Side-chain replacements in a minibinder for a lipoyl-binding domain

The target is a lipoyl-binding domain-containing protein from a Bacillota bacterium.

Target sequence: MKIKPRFVELKVPLLTGDETLMTVGEWLVTVGDPVEIDQDLVELIFDDETFRLPSPLDGVLVAIETETGLMVEPGQVLAILEMY

Starting minibinder: MEEFLKKFEKEGKKNKEKDFKSPKEYFIYVMIKQFIKMKERYKEFKNGKITSKGFKVIIEIFVDLALQLYQQVMQ

Predicted structure:
């Protein structure tokens, strides 16, 4: 095999100026699921708003690093994606 | 740009890195796909379907992947 699998981290976004903690809401996909670019993967709850985070790539969800209900900080890893 | 993508997507399958001549060509493909989706999201933002915070989240996630992939491919 010439090509090694490439993994990327889905991280909590930096939402300018307000470093308040966010909470992981519902995961919309399961480990092992194929994912498509722009497909919503997980919800983050911030200031009573819910943000759906899209996959930035076509690939597979290979690990969830932060479960529903946990508090998270900007830059914290939520999941590991394998690129196709 | 869209003609470049048509070269790789005619069969309705998701292209894998091994299907490209080089990691650099794969990187360009991924970046073009991201750009097309960002244009769609920008239209949603302009039409009031997503908030400025929502659009910012999408931009940050796409940009972070671009940086991660760039470091893996171009280094």
């Amino acid at each position: 095999m010439k090509i090694k699998p490439r993994f990327v981290e889905l991280k909590v976004p930096l939402l300018t100026g307000d470093e308040t903690l966010m909470t992981v809401g519902e995961w919309l996909v399961t480990v092992g699921d194929p994912v498509e670019i722009d497909q919503d993967l997980v919800e983050l709850i911030f200031d009573d708003e819910t943000f759906r985070l899209p996959s930035p790539l076509d690939g597979v969800l290979v690990a969830i690093e932060t479960e529903t209900g946990l508090m998270v900080e900007p830059g914290q890893v939520l999941a590991i994606l394998e690129m196709y | 740009m869209e003609e470049f993508l048509k070269k790789f997507e005619k069969e309705g399958k998701k292209n894998k890195e091994k299907d490209f001549k080089s990691p650099k060509e794969y990187f360009i493909y991924v970046m073009i796909k991201q750009f097309i989706k960002m244009k769609e999201r920008y239209k949603e933002f302009k039409n009031g379907k997503i908030t400025s915070k929502g659009f910012k989240v999408i931009i940050e996630i796409f940009v972070d992947l671009a940086l991660q992939l760039y470091q893996q491919v171009m280094q």

All structures and binding effects described here are computed, not measured.

The first mutant carries proline in place of Asp64 and is predicted to bind far worse than the starting design. Asp64, in the binder's third helix, forms a salt bridge with the target's Lys11, whereas proline makes no stable contact. Proline also cannot donate a helical backbone hydrogen bond, so distortion of the helix is a likely cause. Consistent with this, Ile58, Glu60 and Gln68 along the same helix each lose a contact.

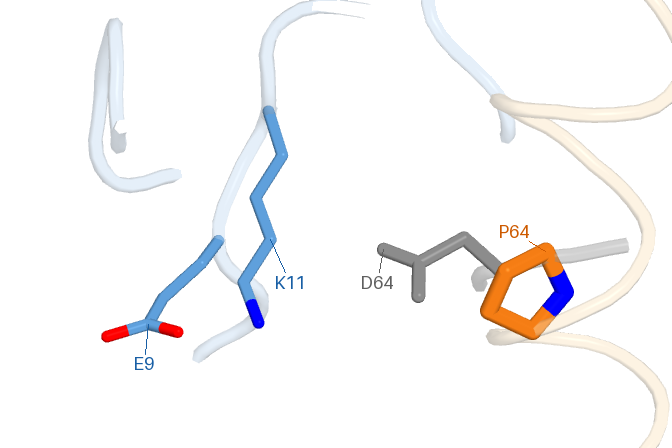
Proline in place of Asp64 near the target's Glu9 and Lys11, with the old side chain gray, the new one orange and target residues blue. Throughout, dashed lines are the polar contacts of just the one model drawn; some don't hold up in repeat predictions, and the text doesn't count them.

Phenylalanine in place of Ile61 is computed to be strongly unfavorable. In the middle of the third helix, isoleucine lies against the target's hydrophobic Leu10, Leu53 and Pro56. The aromatic ring keeps both leucines but trades Pro56 for Pro54, while the binder's Lys53, Ile58 and Phe62 each give up a packing contact. The ring is probably too bulky to fit without displacing its neighbors.

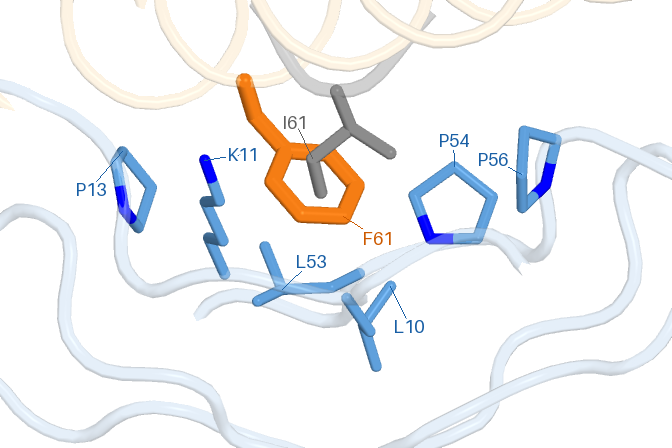
Phenylalanine in place of Ile61, with the target's Leu10, Leu53, Pro54 and Pro56.

With lysine in place of Glu60, binding is predicted to be greatly impaired. Glutamate rests on the target's Pro13 and Leu14 and forms a hydrogen bond with the Leu14 backbone. Lysine retains only Pro13, and the binder's distant Glu17 loses its salt bridge to the target's Arg6. A positive side chain that cannot accept a hydrogen bond may be a poor match for this target loop.

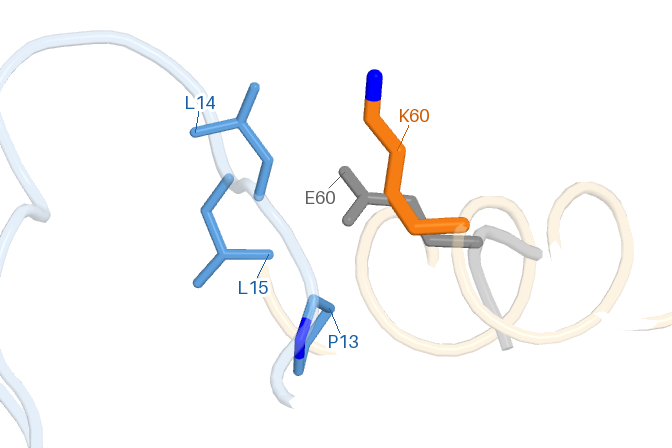
Lysine in place of Glu60, beside the target's Pro13, Leu14 and Leu15.

A mutant combining phenylalanine in place of Glu17 with leucine in place of Ile61 underperforms by a wide margin in silico. In the binder's loop, Phe17 still touches the target's Arg6 but cannot form the salt bridge. Leu61 keeps the target's Leu53 and reaches Pro54, but leaves Leu10 and Pro56, and the binder's Phe62 again separates from the target's Ile37. Either the missing charge or the altered branching could be responsible.

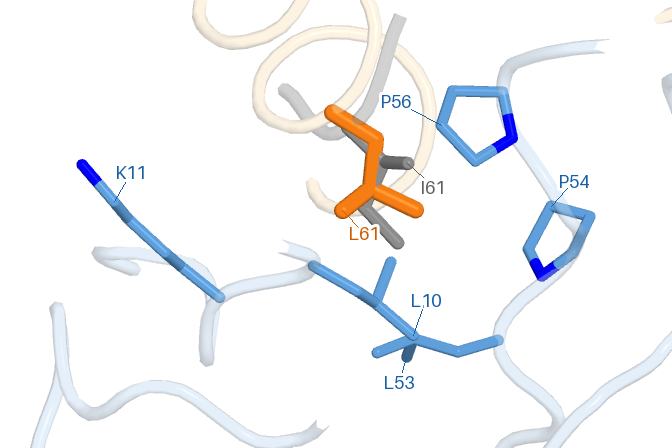
Leucine in place of Ile61, with the target's Leu10, Leu53, Pro54 and Pro56.

Glutamine in place of Gly54 is predicted to improve binding. Glycine, early in the third helix, only grazes the target's Phe51, while glutamine extends to form a hydrogen bond with the backbone of the target's Arg52. This bond, and the greater helix propensity of glutamine, plausibly explain the gain. The salt bridge from the binder's Asp64 disappears, suggesting that it is dispensable. This mutant becomes the best design so far.

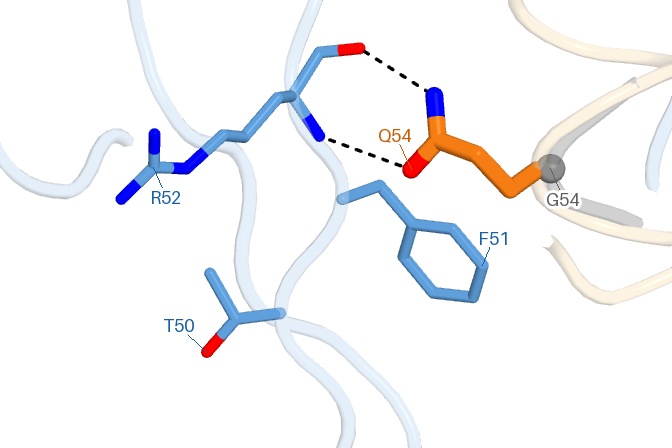
Glutamine in place of Gly54, alongside the target's Thr50, Phe51 and Arg52.

The next mutant has isoleucine in place of Val30, threonine in place of Ile58, glutamine in place of Glu60 and glycine in place of Leu65, and it outperforms the best design so far in silico. In the second helix, residue 30 shifts from the target's Met83 to Ile37. Thr58 preserves the contact with the target's Pro54, and Gln60 keeps Pro13 and the hydrogen bond to Leu14. Gly65 surrenders nearly all of leucine's packing against the target's Val8, Pro56 and Leu57. These contacts do not readily explain the gain, and no single replacement can be credited. All four are carried forward.

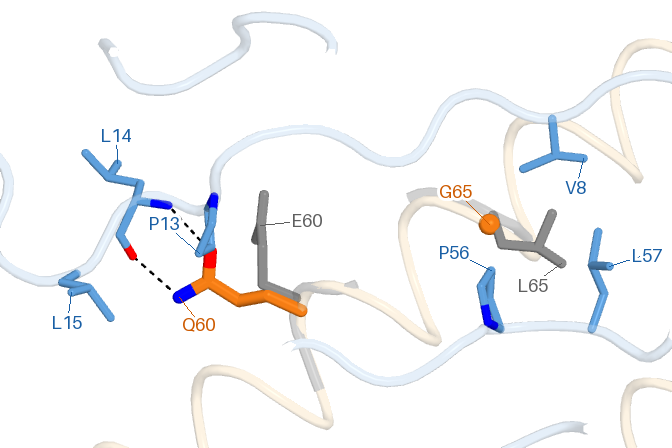
Glutamine in place of Glu60 and glycine in place of Leu65, with the target's Val8, Pro13, Leu14, Pro56 and Leu57.

Isoleucine in place of Val57 is predicted to be tolerated, with no clear advantage. Valine, in the third helix, touches the target's Pro13 and Leu15. The larger side chain leaves Leu15 but reaches Phe46, Phe51 and Leu53. This hydrophobic patch appears to accept either residue, and valine stays.

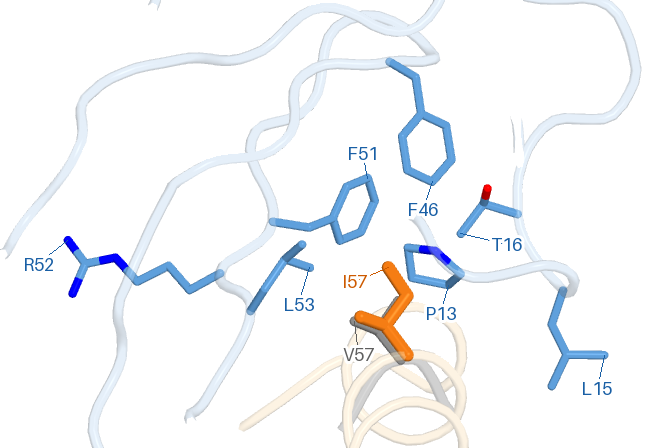
Isoleucine in place of Val57, among the target's Pro13, Leu15, Phe46, Phe51 and Leu53.

Histidine in place of Arg41 is computed to be neutral and is not kept. From the second helix, arginine forms salt bridges with the target's Asp38 and Asp40. The shorter histidine touches only Asp38, forming a hydrogen bond with it. A polar partner may therefore suffice at this acidic loop.

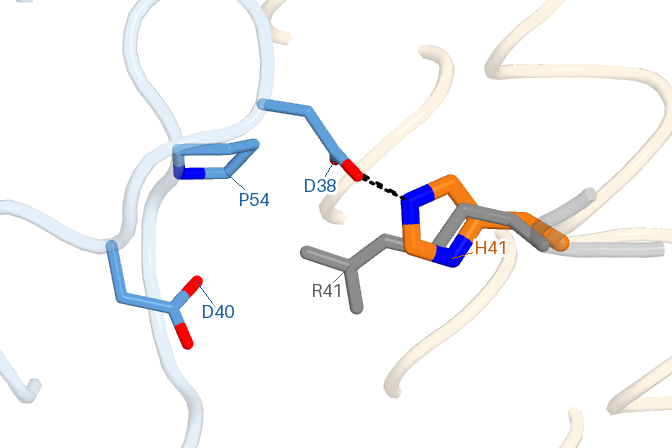
Histidine in place of Arg41, near the target's Asp38 and Asp40.

For arginine in place of Tyr26, predicted binding is essentially unchanged. Both side chains reach from the second helix to the target's Met83, and arginine adds a hydrogen bond to the Tyr84 backbone. The binder's Lys14 and Lys16 meanwhile lose their hold on the target's Tyr84, which may offset that addition. Tyrosine is retained.

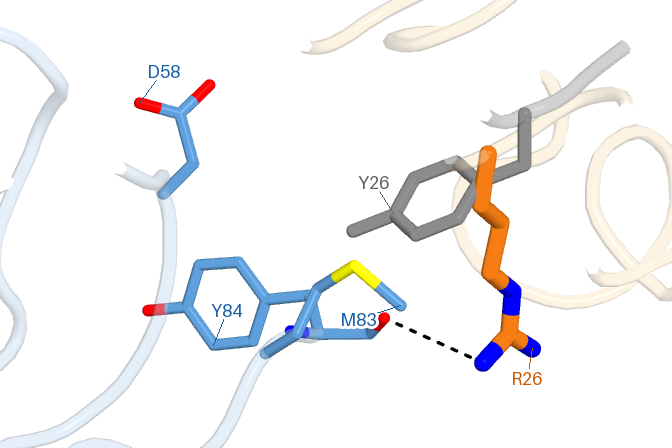
Arginine in place of Tyr26, with the target's Asp58, Met83 and Tyr84.

Isoleucine in place of Val73 neither outperforms nor underperforms in silico. Near the end of the third helix, valine scarcely reaches the target's Arg6, whereas isoleucine lies against both Arg6 and Met83. The added packing seems insufficient by itself, and the best design so far stands.

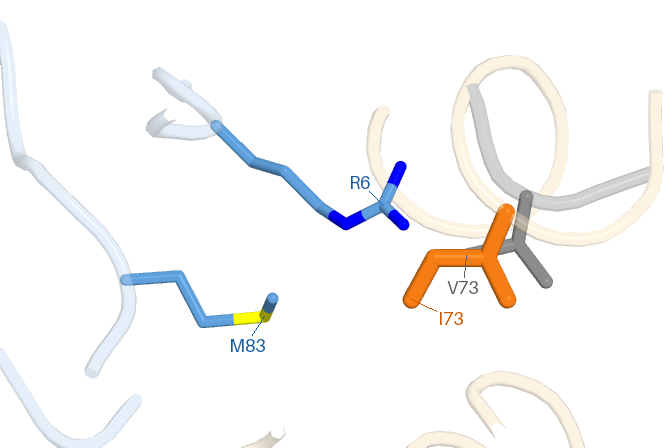
Isoleucine in place of Val73, beside the target's Arg6 and Met83.

Together, arginine in place of Lys53 and leucine in place of Gln68 are predicted to be damaging. Arg53 preserves lysine's salt bridge to the target's Glu49 and its contact with Phe51, and adds packing on Leu15 and Phe46. Leu68 keeps the target's Val8 but loses Glu9, including the hydrogen bond that glutamine makes to its backbone. Losing this bond to a target strand is a plausible cause, although the two replacements cannot be separated.

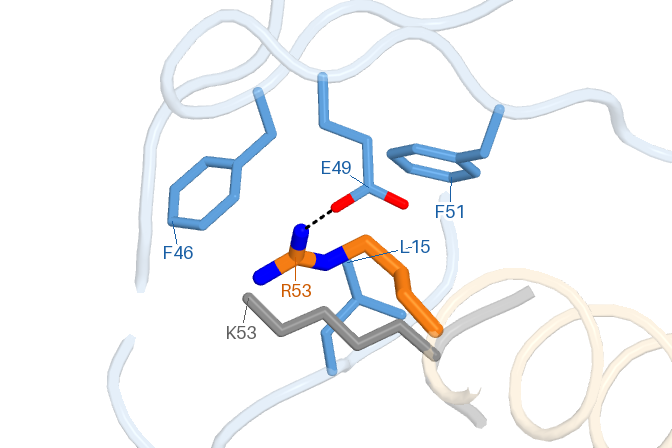
Arginine in place of Lys53, with the target's Leu15, Phe46, Glu49 and Phe51.

Arginine in place of Lys14 has no appreciable computed effect on binding. In the binder's loop, lysine forms a salt bridge with the target's Glu36 and touches Tyr84, while arginine makes no lasting contact. These peripheral interactions apparently contribute little, and the replacement is not adopted.

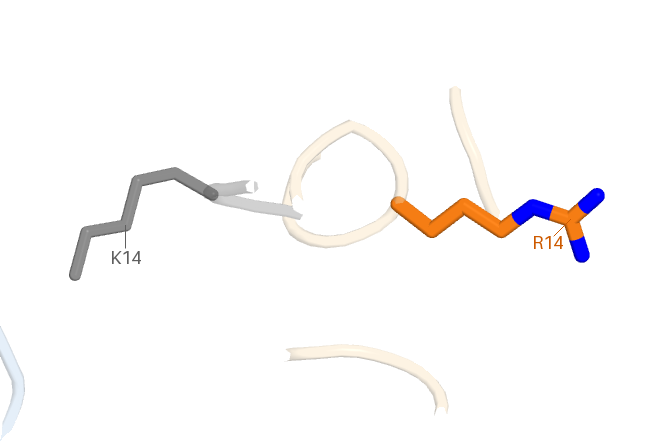
Arginine in place of Lys14, with the old binder superposed on the new pose and no target residue near enough to be drawn.

A mutant with aspartate in place of Pro23 and isoleucine in place of Val73 is predicted to bind better. Proline, at the start of the second helix, only brushes the target's Arg6. Aspartate forms salt bridges with both Lys2 and Arg6 and touches Met83, while Ile73 again lies against Arg6 and Met83. The binder's Tyr26 and Tyr29 also gain hydrogen bonds to the target's Asp58. Since Ile73 alone is neutral, the gain probably comes from pairing Asp23 with this basic patch, possibly with help from the isoleucine. Both replacements enter the best design so far.

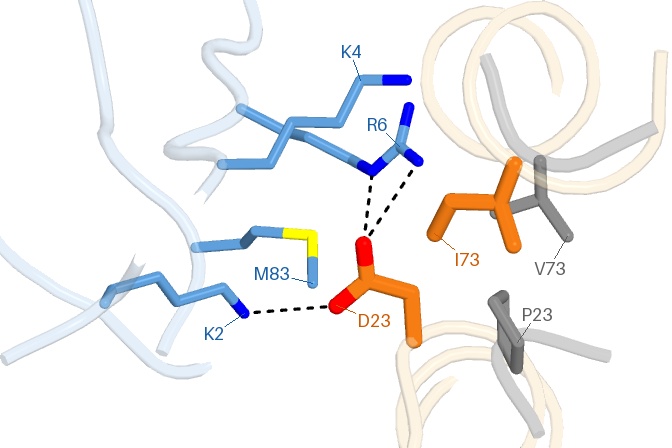
Aspartate in place of Pro23 and isoleucine in place of Val73, with the target's Lys2, Lys4, Arg6 and Met83.

Isoleucine in place of Val57, paired with valine in place of Ile61, is predicted to be tolerated without benefit. Ile57 adds the target's Phe46 and Phe51 to its contacts, while Val61 withdraws from Leu10 and Leu53 but holds Pro54 and Pro56. Unlike phenylalanine and leucine, valine shares isoleucine's β-branching and its Pro56 contact, which may be why it is accepted. Neither replacement is kept.

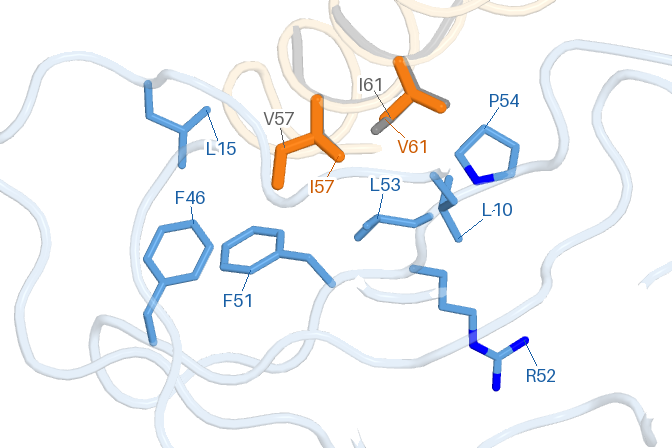
Isoleucine in place of Val57 and valine in place of Ile61, with the target's Leu10, Phe46, Phe51, Leu53 and Pro54.

Introduced alone into the best design so far, isoleucine in place of Val57 is again computed to be neutral. It keeps valine's contacts with the target's Pro13, Leu15 and Leu53 and adds Phe46 and Phe51. The similar outcome with and without Val61 suggests that the preceding mutant conceals no large trade-off. Val57 remains.

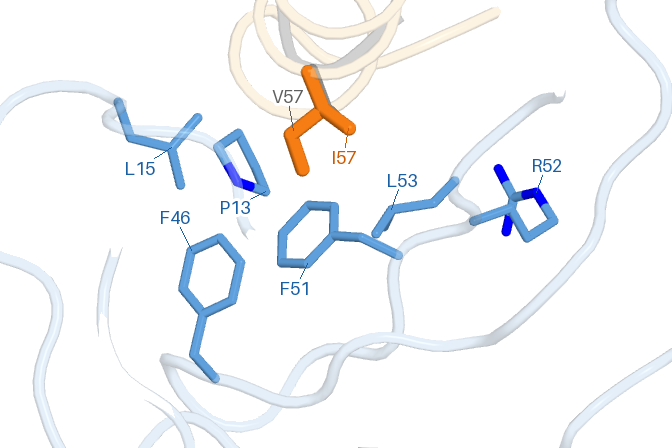
Isoleucine in place of Val57, surrounded by the target's Pro13, Leu15, Phe46, Phe51 and Leu53.

Histidine in place of Arg41, isoleucine in place of Val57, valine in place of Ile59 and glutamate in place of Gln60 jointly leave predicted binding about the same, and are not carried forward. His41 again bonds to the target's Asp38, Ile57 reaches both target phenylalanines, and residue 59 has no persistent contact in either form. Glu60 keeps the target's Pro13 but lacks the hydrogen bond to Leu14. The large penalty for Lys60 may thus owe more to its charge than to the loss of that bond.

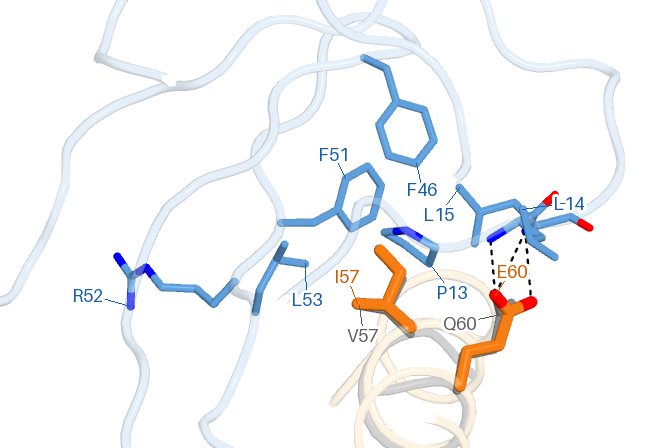
Isoleucine in place of Val57 and glutamate in place of Gln60, with the target's Pro13, Leu14, Phe46 and Phe51.

With asparagine in place of Ser22 and isoleucine in place of Val57, the mutant performs on a par with the best design so far in silico. Residue 22, in the binder's loop, does not engage the target before or after. Ile57 exchanges the target's Leu15 and Leu53 for Phe46 and Phe51, and the binder's Lys53 switches its salt bridge from the target's Glu49 to Asp47. These seem to be equivalent arrangements, and neither replacement is retained.

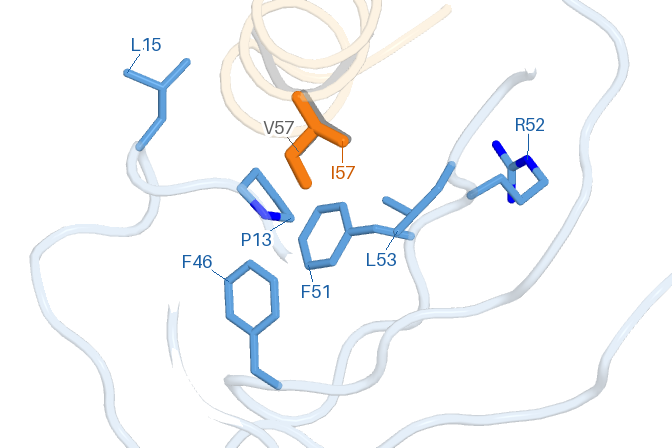
Isoleucine in place of Val57, near the target's Pro13, Leu15, Phe46 and Phe51.

The best design overall carries Asp23, Ile30, Gln54, Thr58, Gln60, Gly65 and Ile73. It is predicted to bind far better than the starting design, with a confidently modelled interface.

Final minibinder: MEEFLKKFEKEGKKNKEKDFKSDKEYFIYIMIKQFIKMKERYKEFKNGKITSKQFKVTIQIFVDGALQLYQQIMQ

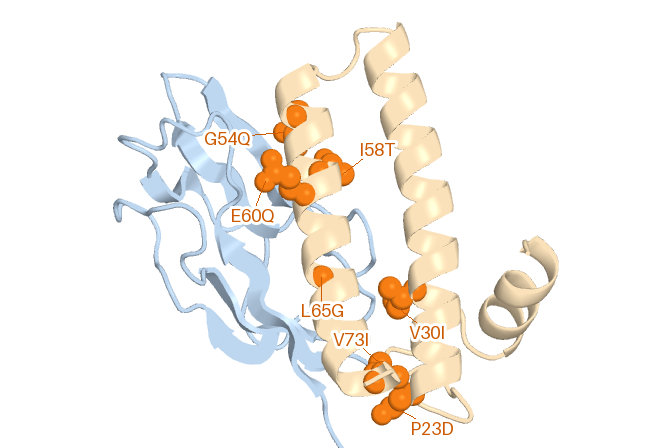
The final complex, with the target pale blue, the binder pale orange and side chains that differ from the start as orange spheres.

Against this target, the predictions favor an unbroken third helix with compact, β-branched residues at binder positions 57 and 61, covering the surface formed by the target's Leu10, Pro13, Leu53, Pro54 and Pro56. The binder's Ile30 and Phe62 extend this packing to the target's Ile37, and Leu69 and Ile73 to its Met83. Around this core, the predictions favor glutamine at binder position 54, and probably at 68, to bond with the target's strand backbones. They also favor an acidic residue at position 23 facing the target's Lys2 and Arg6, while arginine or histidine at 41 serves for the target's Asp38.

The binder replacements to avoid, according to the predictions, are proline at 64, phenylalanine at 61 and lysine at 60, where glutamine and glutamate are both accepted. Leucine at 61 or 68, phenylalanine at 17 and arginine at 53 are suspect, although each appears only alongside another replacement. Extra hydrophobic contact at 57 or 73 brings no computed gain on its own.